The target is a MoaD/ThiS family protein from Gammaproteobacteria.

Target sequence: MNDLSAASETREVGINLFGGFRQFRKESTLSVNMESTFTVADLRRKVAGVFADDQEALSLLKASAFATDTRVLDETETVPTDVALALLPPVCGG

Starting antibody Fv: VH: EVQLVESGGGLVQPGGSLRLSCAASGFTHSMSEAHWVRQAPGKGLEWVAATIVPTSYTTYADSVKGRFTISADTSKNTAYLQMNSLRAEDTAVYYCARIPFGSGTGFHYWGQGTLVTVSS VL: DIQMTQSPSSLSASVGDRVTITCRASQSVKGSVAWYQQKPGKAPKLLIYSDDNLQSGVPSRFSGSRSGTDFTLTISSLQPEDFATYYCQQEDWSSTFGQGTKVEIK

Computed backbone of the complex, before any changes:
């Protein structure tokens, strides 16, 4: 029996919640466990699990972007490590 | 050290327009929420509008919807409030406030305010 | 919009008194509430954010709590520098403030 935690690079990351996400949570930061191989799509699924009880939050999440403090991330790219992450609601359509 | 400096206040007639600016310095991250809050003479605080810097995700108080537009210019680290169709009840000190990246919630930083007077 | 009804609108108290200020939300607030202190001629100062987090540099005699749609700021032992006007704020994206509570010396 192996201790397999060493076979995957797992870390806890904080995601800063902006705008309308605050209406679903008291805390402005969401913590999730992330593997080093996660794409942004993988991270989105993980966060969806946190909001599973709230259809309005899930709808907002689906329309939202993940970002660092310098750029918006593509859905297919690997999540950057050692940088702060943000979850940005969509641009207001007017 | 974080500083917010409002400008652009003044005297304007009803129906007129005015643009307020809020220049920010000393932030360590490019992201924040920028908010405008006003206070009529002798009255309480009234939240007016918000945007996320550097995006354009915005929201407005019902009392100003359709008349005011909040925006930001990330290259100048400045938020703006364009105020059109001004009314006497818009007379107030206008504060800008920021929720910086990673600080939780709450308006941690406030400017000193700029006075807007709407009067014939 | 969520309305925040603050009570009382004013109160008189002596140094050392325990002071309680309440805000009631017109509907459920899933997010949080902040509390601010304002002295005449000055911008508001953040005291409490996210219901019960004390802002850096704010004395521990200030505390916040929630129960359902009721939110409370407590000053456990009023000091001379605490005579001011206090505001609650619901911290949703479309934010609103209570109308304020003026705390005056008795």
């Amino acid at each position: 029996m192996n201790d397999l935690s060493a076979a995957s690079e797992t870390r806890e990351v904080g995601i800063n919640l902006f705008g309308g996400f605050r209406q679903f949570r008291k805390e402005s930061t969401l913590s999730v466990n992330m593997e080093s191989t996660f794409t942004v799509a993988d991270l989105r699924r993980k966060v969806a699990g946190v909001f599973a009880d709230d259809q309005e939050a899930l709808s907002l999440l689906k329309a939202s972007a993940f970002a660092t403090d310098t750029r918006v991330l593509d859905e297919t790219e690997t999540v950057p490590t050692d940088v702060a992450l943000a979850l940005l609601p969509p641009v207001c359509g007017g | 050290e974080v500083q917010l400096v409002e400008s652009g206040g003044g005297l304007v007639q009803p129906g007129g327009s005015l643009r307020l600016s809020c220049a920010a310095s000393g932030f360590t991250h490019s992201m924040s929420e920028a908010h405008w809050v006003r206070q009529a003479p002798g009255k309480g605080l009234e939240w007016v509008a918000a945007t996320i810097v550097p995006t354009s995700y915005t929201t407005y108080a019902d009392s100003v919807k359709g008349r005011f537009t909040i925006s930001a210019d990330t290259s100048k680290n400045t938020a703006y409030l364009q105020m059109n169709s001004l009314r006497a009840e818009d007379t107030a000190v206008y504060y800008c406030a920021r929720i910086p990246f990673g600080s939780g919630t709450g308006f941690h930083y406030w400017g000193q305010g700029t006075l807007v007077t709407v009067s014939s | 919009d969520i309305q925040m009804t603050q009570s009382p609108s004013s109160l008189s108290a002596s140094v050392g008194d325990r002071v309680t200020i309440t805000c009631r939300a017109s509907q459920s607030v899933k997010g949080s509430v902040a509390w601010y202190q304002q002295k005449p001629g000055k911008a508001p100062k953040l005291l409490i954010y996210s219901d019960d987090n004390l802002q850096s540099g704010v004395p521990s005699r200030f505390s916040g709590s929630r129960s359902g749609t009721d939110f409370t700021l407590t000053i456990s032992s009023l000091q001379p520098e605490d005579f001011a006007t206090y505001y609650c704020q619901q911290e949703d994206w479309s934010s609103t403030f209570g109308q304020g509570t003026k705390v005056e010396i008795k």

All structures and binding effects here are computed rather than measured, and may be mistaken.

The first design combines heavy F101I with light S32Y and D92G (each chain is numbered sequentially, and residues not marked heavy or light are the target's). Heavy Phe101 rests against Asn16, Phe18 and Ala84, while light Ser32 grazes Lys26 and light Asp92 grazes Arg22 and Gln23. In simulations of the complex, this variant is predicted to bind less favorably than the start, which remains the working design. Heavy Ile101 keeps only Asn16, and the antibody shifts, gaining contact with Leu88 but losing hydrogen bonds to Asp69. The missing aromatic ring may be part of the cost.

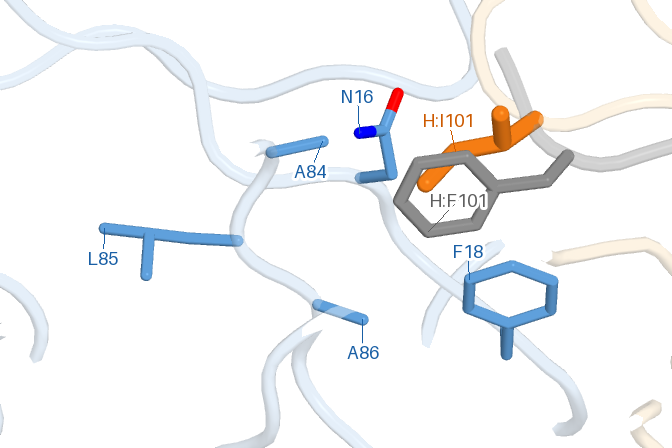
Heavy F101I beside Asn16, Phe18 and Ala84, with the old side chain in gray, the new in orange and the target's residues in blue. Throughout, dashed lines are the polar contacts of just the one model drawn; the text follows the consensus of the predictions, so the two can differ.

Next come light S32Q, S50E and D92W. Both serines brush Lys26, and the aspartate brushes Arg22 and Gln23. Incorporating these mutations is predicted to reduce affinity sharply. The complex cannot be modelled reliably, so crowding by the larger side chains is only a guess.

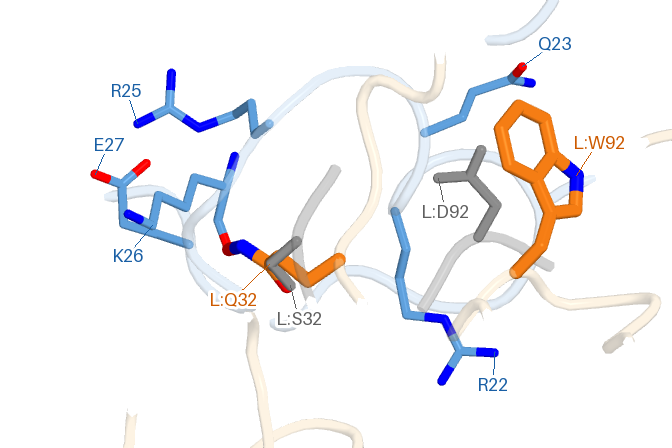
Light S32Q and D92W near Arg22, Gln23 and Lys26.

Heavy S30I, M31V and Y57D replace a serine hydrogen-bonded to the Asp69 backbone, a methionine against Asp69 and Leu88, and a tyrosine against Gly19, Pro89 and Cys92. This variant is expected to bind more tightly, and it becomes the working design. Heavy Ile30 and heavy Val31 both form backbone hydrogen bonds with Asp69, and they add contacts with Thr70 and Phe18, respectively. Heavy Asp57 meets Pro90 and heavy Thr55 reaches Leu88, though light Lys30 loses its salt bridge to Asp54. The branched hydrophobic residues may seat CDR-H1 more snugly along the target's loop.

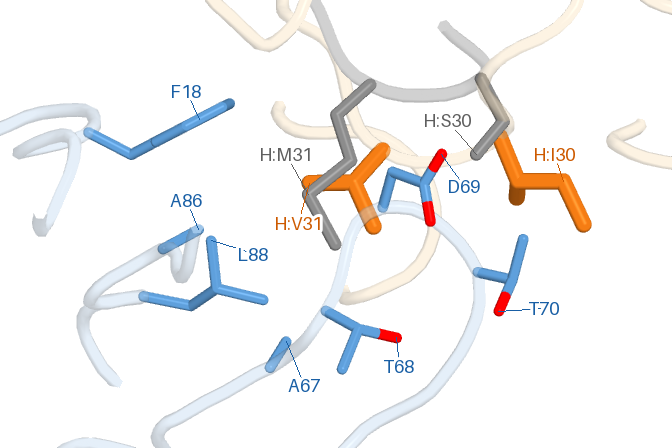
Heavy M31V and S30I with Phe18, Asp69, Thr70 and Leu88.

The next design carries heavy D57E and T105I with light D51G. Heavy Asp57 touches Pro90, heavy Thr105 skims Arg22 and Ser28, and light Asp51 forms a salt bridge with Lys26. There is reason to expect much weaker binding. No dependable structure emerges, but glycine cannot keep that salt bridge, a plausible contributor.

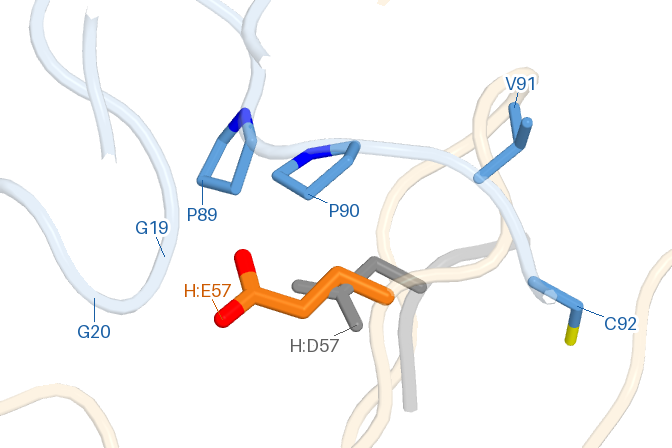
Heavy D57E near Gly20, Pro89 and Pro90.

Heavy V31R, I52F and F101K change residues that all touch Phe18. The valine also meets Asp69 and Leu88, the isoleucine Pro89, and the phenylalanine Thr68, Asp69 and Ala84 through Ala86. These substitutions greatly reduce predicted affinity. The antibody's placement is uncertain, but positive charges probably suit this largely nonpolar patch poorly, since burying them means stripping away water.

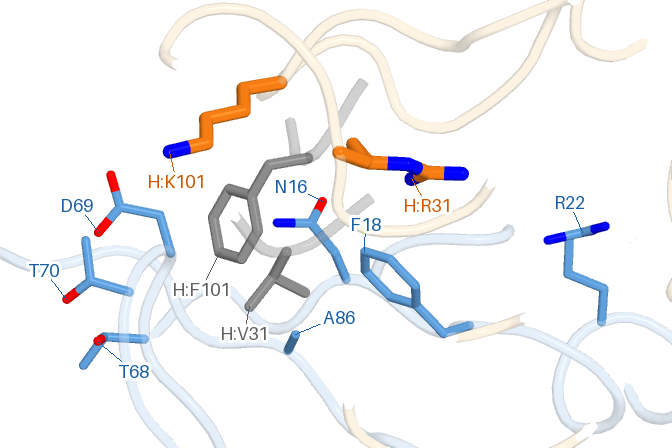
Heavy V31R and F101K, laid onto the earlier design's pose, near Phe18, Asp69 and Ala86.

Another design joins heavy H29S and T105P to light K30R. Heavy His29 hydrogen-bonds to Asp69, heavy Thr105 skims Arg22 and Ser28, and light Lys30 contacts Phe24 and the Lys26 backbone. In simulations, the variant's computed binding is about as favorable as that of the working design, which stays unchanged. Heavy Ser29 bonds to the Asp69 backbone, heavy Pro105 settles against Arg22 and Ser28, and light Arg30 adds a salt bridge to Asp54. Heavy Val31 lets go of Asp69, so gains and losses may cancel.

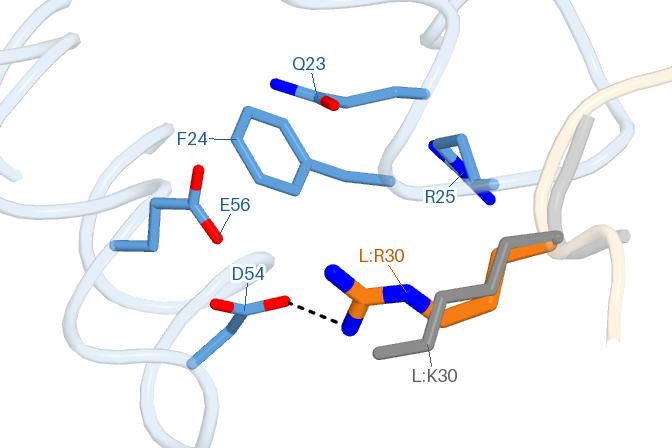
Light K30R with Phe24 and Asp54.

Heavy T55D, D57E and T105V alter the threonine on Leu88, the aspartate on Pro90 and the threonine near Arg22 and Ser28. Incorporating them is predicted to lower affinity. Heavy Glu57 bonds to the backbones of Gly20 and Pro90, and heavy Val105 meets Arg22, but heavy Asp55 leaves Leu88 and only grazes Val91. Losing that nonpolar contact may outweigh the new bonds.

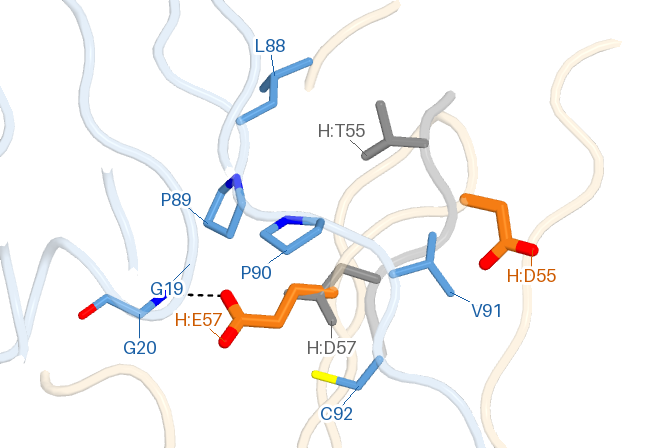
Heavy D57E and T55D near Gly20, Leu88 and Pro90.

Heavy H29S returns, now with heavy P100V and T105A. The histidine bonds to Asp69, the proline has no lasting target contact, and the threonine skims Arg22 and Ser28. By prediction, this variant should bind more tightly, and it becomes the working design. Heavy Ser29 bonds to the Asp69 backbone, and the backbone of heavy Ala105 bonds to Ser28. Heavy Ile30 gains Arg71 and light Lys30 regains Asp54, while heavy Val31 loses Asp69. A small alanine may let CDR-H3 approach more closely, though no mutation can be credited alone.

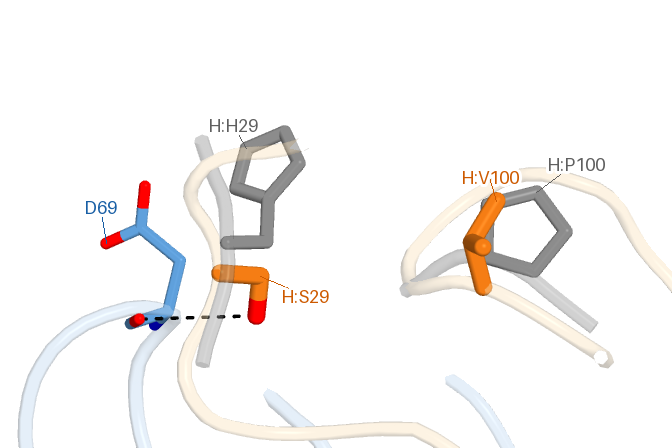
Heavy H29S and P100V, shown with Asp69.

Heavy I99K comes with light D92E and W93F. Heavy Ile99 sits at the edge of Arg22, light Asp92 now leans on Gln23, and light Trp93 covers Gly19 and Gly20. There is reason to expect far weaker binding. Heavy Lys99 puts a positive charge beside Arg22, light Glu92 keeps Gln23, and light Phe93 covers only Gly19. Repulsion and a smaller ring probably both contribute.

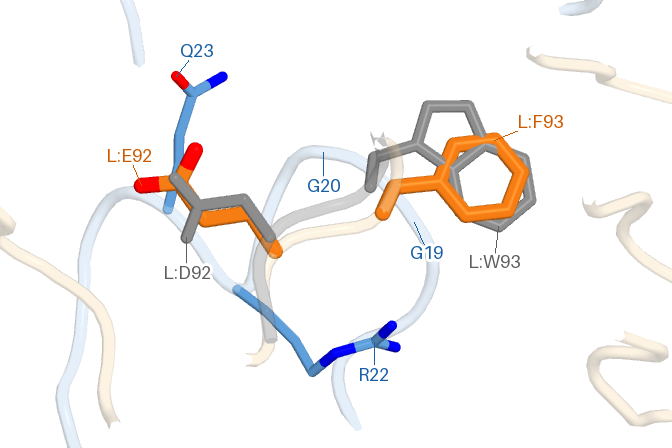
Light W93F and D92E with Gly19, Gly20 and Gln23.

Heavy I99F, heavy G102Y and light S50G replace residues in faint contact with Arg22, Asn16 and Lys26, respectively. The substitutions reduce computed affinity. Heavy Phe99 reaches Phe18 and heavy Tyr102 reaches Ala84, while light Gly50 has no stable partner. These contacts do not explain the decline.

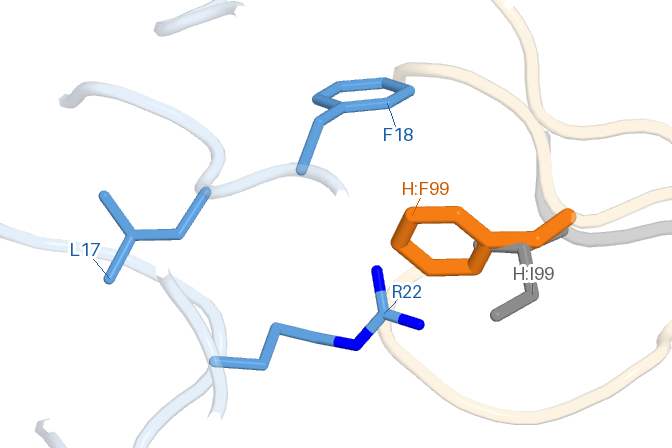
Heavy I99F beside Leu17, Phe18 and Arg22.

The next design has heavy I99E and F101A with light D92Q. The isoleucine borders Arg22, the phenylalanine spans Thr68, Asp69 and Ala84 through Ala86, and the aspartate touches Gln23. In simulations, this variant is predicted to bind less favorably than the working design. Heavy Glu99 forms a salt bridge with Arg22 and light Gln92 keeps Gln23, but heavy Ala101 trades the ring's contacts for Asn16 and Phe18. Hydrogen bonds to Ser28 rearrange, and those from heavy Ser29 to Asp69 and light Glu91 to Arg22 vanish. The new charge pair apparently cannot cover these losses.

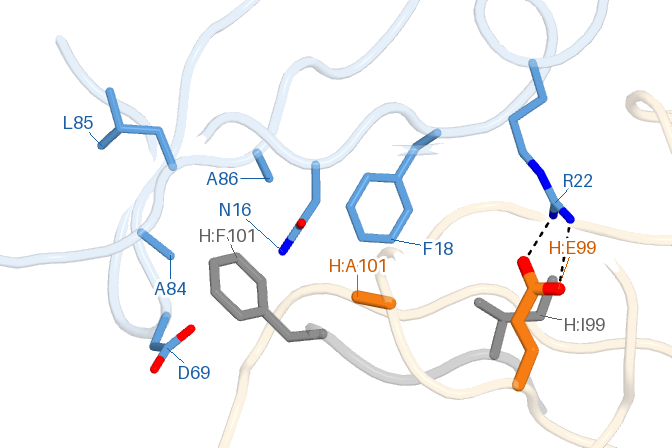
Heavy F101A and I99E with Phe18, Arg22 and Ala84 through Ala86.

Light K30D, D52Q and W93Y change the lysine paired with Asp54, the aspartate paired with Lys26 and the tryptophan over Gly19 and Gly20. Incorporating them is expected to reduce affinity. Light Asp30 now faces the like charge of Asp54, light Gln52 disengages, and light Tyr93 misses Gly20. Poorer charge matching is a likely cause, along with the smaller ring.

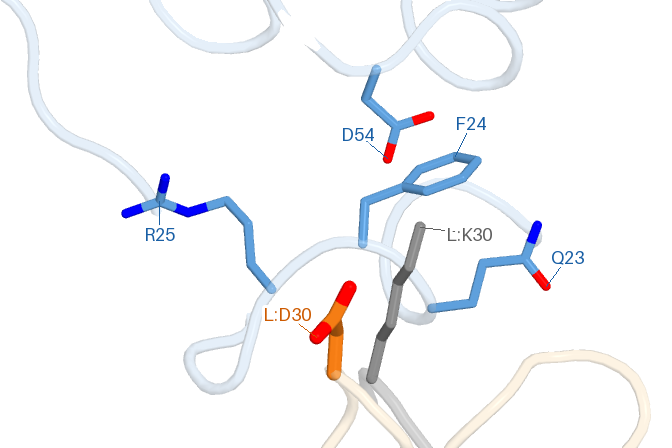
Light K30D near Phe24 and Asp54.

Light V29I, S32G and D92S replace a valine with no stable target contact, a serine now against Lys26 and the aspartate against Gln23. The variant is predicted to bind more tightly and becomes the working design. Light Ile29 stays out of contact, light Gly32 only brushes Lys26, and light Ser92 keeps Gln23. The contacts offer no clear explanation, though smaller side chains might ease the fit.

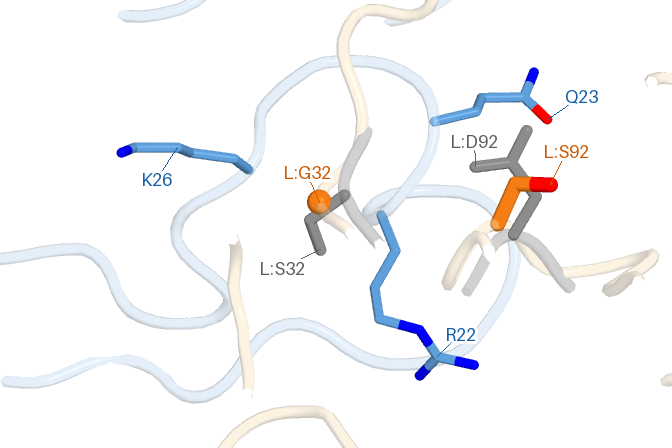
Light D92S and S32G with Arg22, Gln23 and Lys26.

Heavy G102N is combined with light G32N and S50W. The glycines graze Asn16 and Lys26, respectively, and light Ser50 now bonds to the Lys26 backbone. There is reason to expect weaker binding. Each new residue makes a hydrogen bond: heavy Asn102 to Asn16, light Asn32 to the Lys26 backbone and light Trp50 to Ser28. However, light Asp52 loses its salt bridge to Lys26, which may matter more.

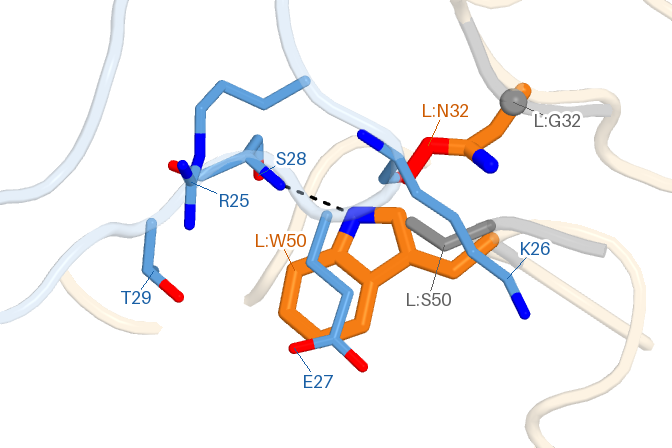
Light S50W and G32N along Lys26 through Thr29.

Heavy H108A accompanies light K30R and G31S. The histidine has no regular target partner, the lysine engages Phe24, Lys26 and Asp54, and the glycine skims Arg22, Gln23, Arg25 and Lys26. These substitutions are roughly neutral for predicted affinity and are not carried forward. Light Arg30 and light Ser31 reproduce the old contacts, although heavy Ala105 loses its bond to Ser28. Either positive residue seems able to pair with Asp54.

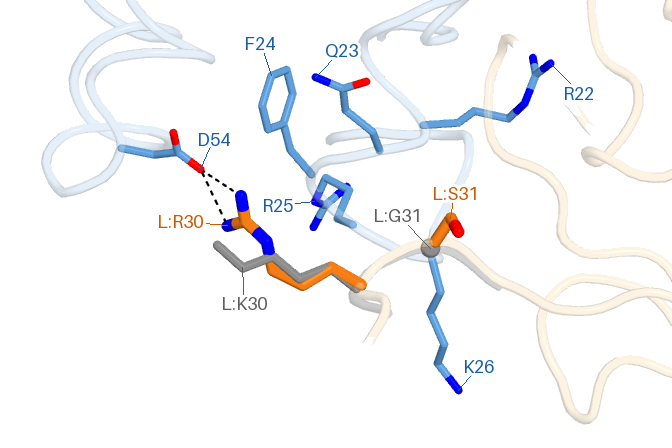
Light K30R and G31S near Phe24, Lys26 and Asp54.

Next are heavy S32G and H35R with light K30N. Heavy Ser32 brushes Phe18, heavy His35 brushes Arg22, and light Lys30 pairs with Asp54. In simulations, this variant is predicted to bind far less favorably than the working design. Heavy Gly32 still brushes Phe18, but heavy Arg35 brings positive charge close to Arg22 and light Asn30 gives up the salt bridge. As with heavy Lys99, repulsion from Arg22 is a likely factor.

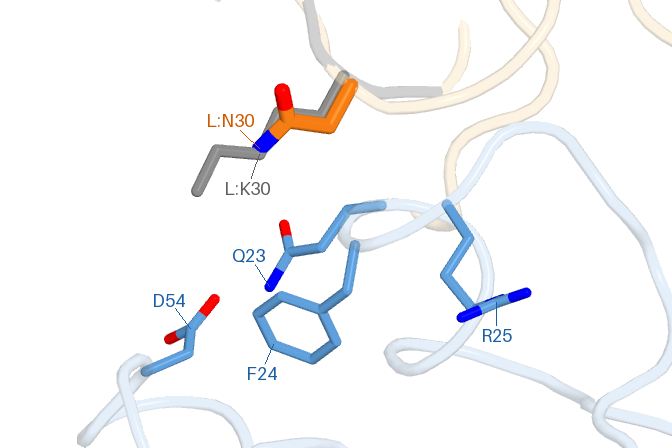
Light K30N beside Phe24 and Asp54.

Another design combines heavy D57L and A105E with light S50Q. Heavy Asp57 now lies loosely along Pro89 through Cys92, heavy Ala105 bonds to Ser28, and light Ser50 bonds to the Lys26 backbone. Incorporating these mutations lowers modelled affinity. Heavy Leu57 rests on Pro89 and Cys92 and light Gln50 bonds to Ser28, while heavy Glu105 merely grazes Ser28 and Thr29. Both original hydrogen bonds are gone, perhaps because longer side chains prevent a close approach.

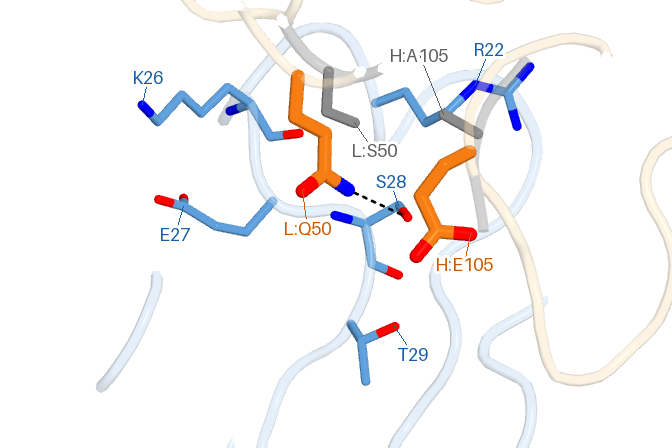
Light S50Q and heavy A105E near Lys26, Glu27 and Ser28.

Heavy I30K and T55F come with light G31L. Heavy Ile30 holds the Asp69 backbone, Thr70 and Arg71, heavy Thr55 touches Leu88, and light Gly31 skims Gln23 and its neighbors. This variant is expected to bind much less tightly than the working design. Heavy Phe55 adds Ala67 and Val72, and light Leu31 presses on Gln23. But heavy Lys30 scarcely reaches Asp69, heavy Ser29 loses it, and heavy Val31 leaves Leu88. The loosening of CDR-H1 probably outweighs the added packing.

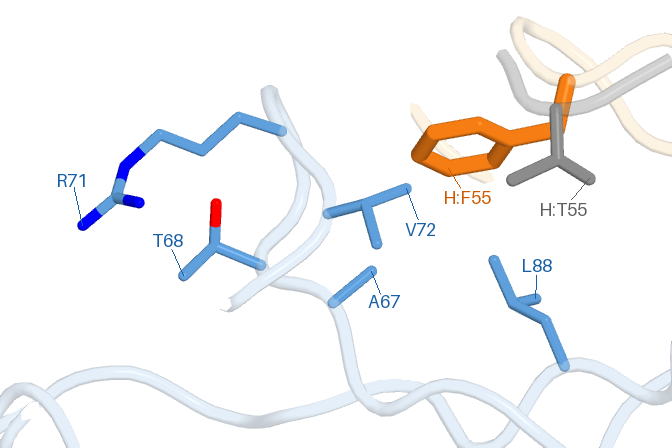
Heavy T55F, with the old binder laid onto the new pose, near Ala67, Val72 and Leu88.

The best design overall carries heavy H29S, S30I, M31V, Y57D, P100V and T105A with light V29I, S32G and D92S. It is predicted to bind far better than the start, with a confidently modelled interface.

Final sequence: VH: EVQLVESGGGLVQPGGSLRLSCAASGFTSIVSEAHWVRQAPGKGLEWVAATIVPTSDTTYADSVKGRFTISADTSKNTAYLQMNSLRAEDTAVYYCARIVFGSGAGFHYWGQGTLVTVSS VL: DIQMTQSPSSLSASVGDRVTITCRASQSIKGGVAWYQQKPGKAPKLLIYSDDNLQSGVPSRFSGSRSGTDFTLTISSLQPEDFATYYCQQESWSSTFGQGTKVEIK

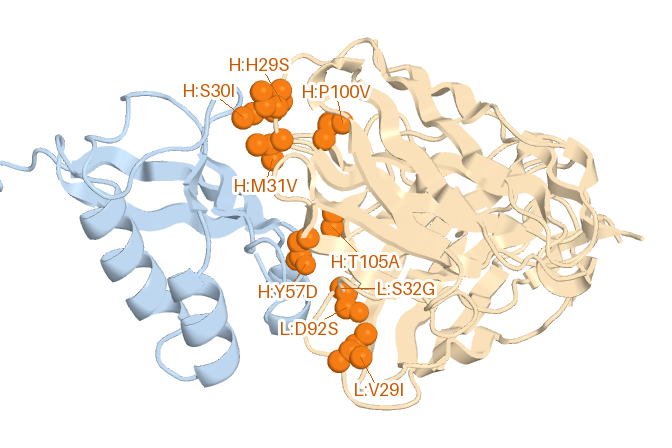
The whole final complex, with the target in pale blue, the binder in pale orange and side chains that differ from the start as orange spheres.

Because mutations come in groups, the preferences at single positions are inferences. On the heavy chain, the predictions favor a nonpolar surface over Phe18, Leu88 and Pro89, supplied by heavy Val31, heavy Ile52 and heavy Thr55, with the ring of heavy Phe101 on Ala84 through Ala86. They also favor heavy Ser29 and heavy Ile30 bonded to the Asp69 backbone, a small heavy Ala105 beside Ser28, and the unchanged heavy Glu33 in a salt bridge with Arg22.

On the light chain, they favor a positive residue at position 30 for Asp54, aspartates at 51 and 52 around Lys26, tryptophan at 93 over Gly19 and Gly20, serine at 50, and small residues at 32 and 92. They argue against positive charge beside Arg22 or on the Phe18 patch, and against bulky additions that gain contacts at the expense of existing hydrogen bonds and salt bridges.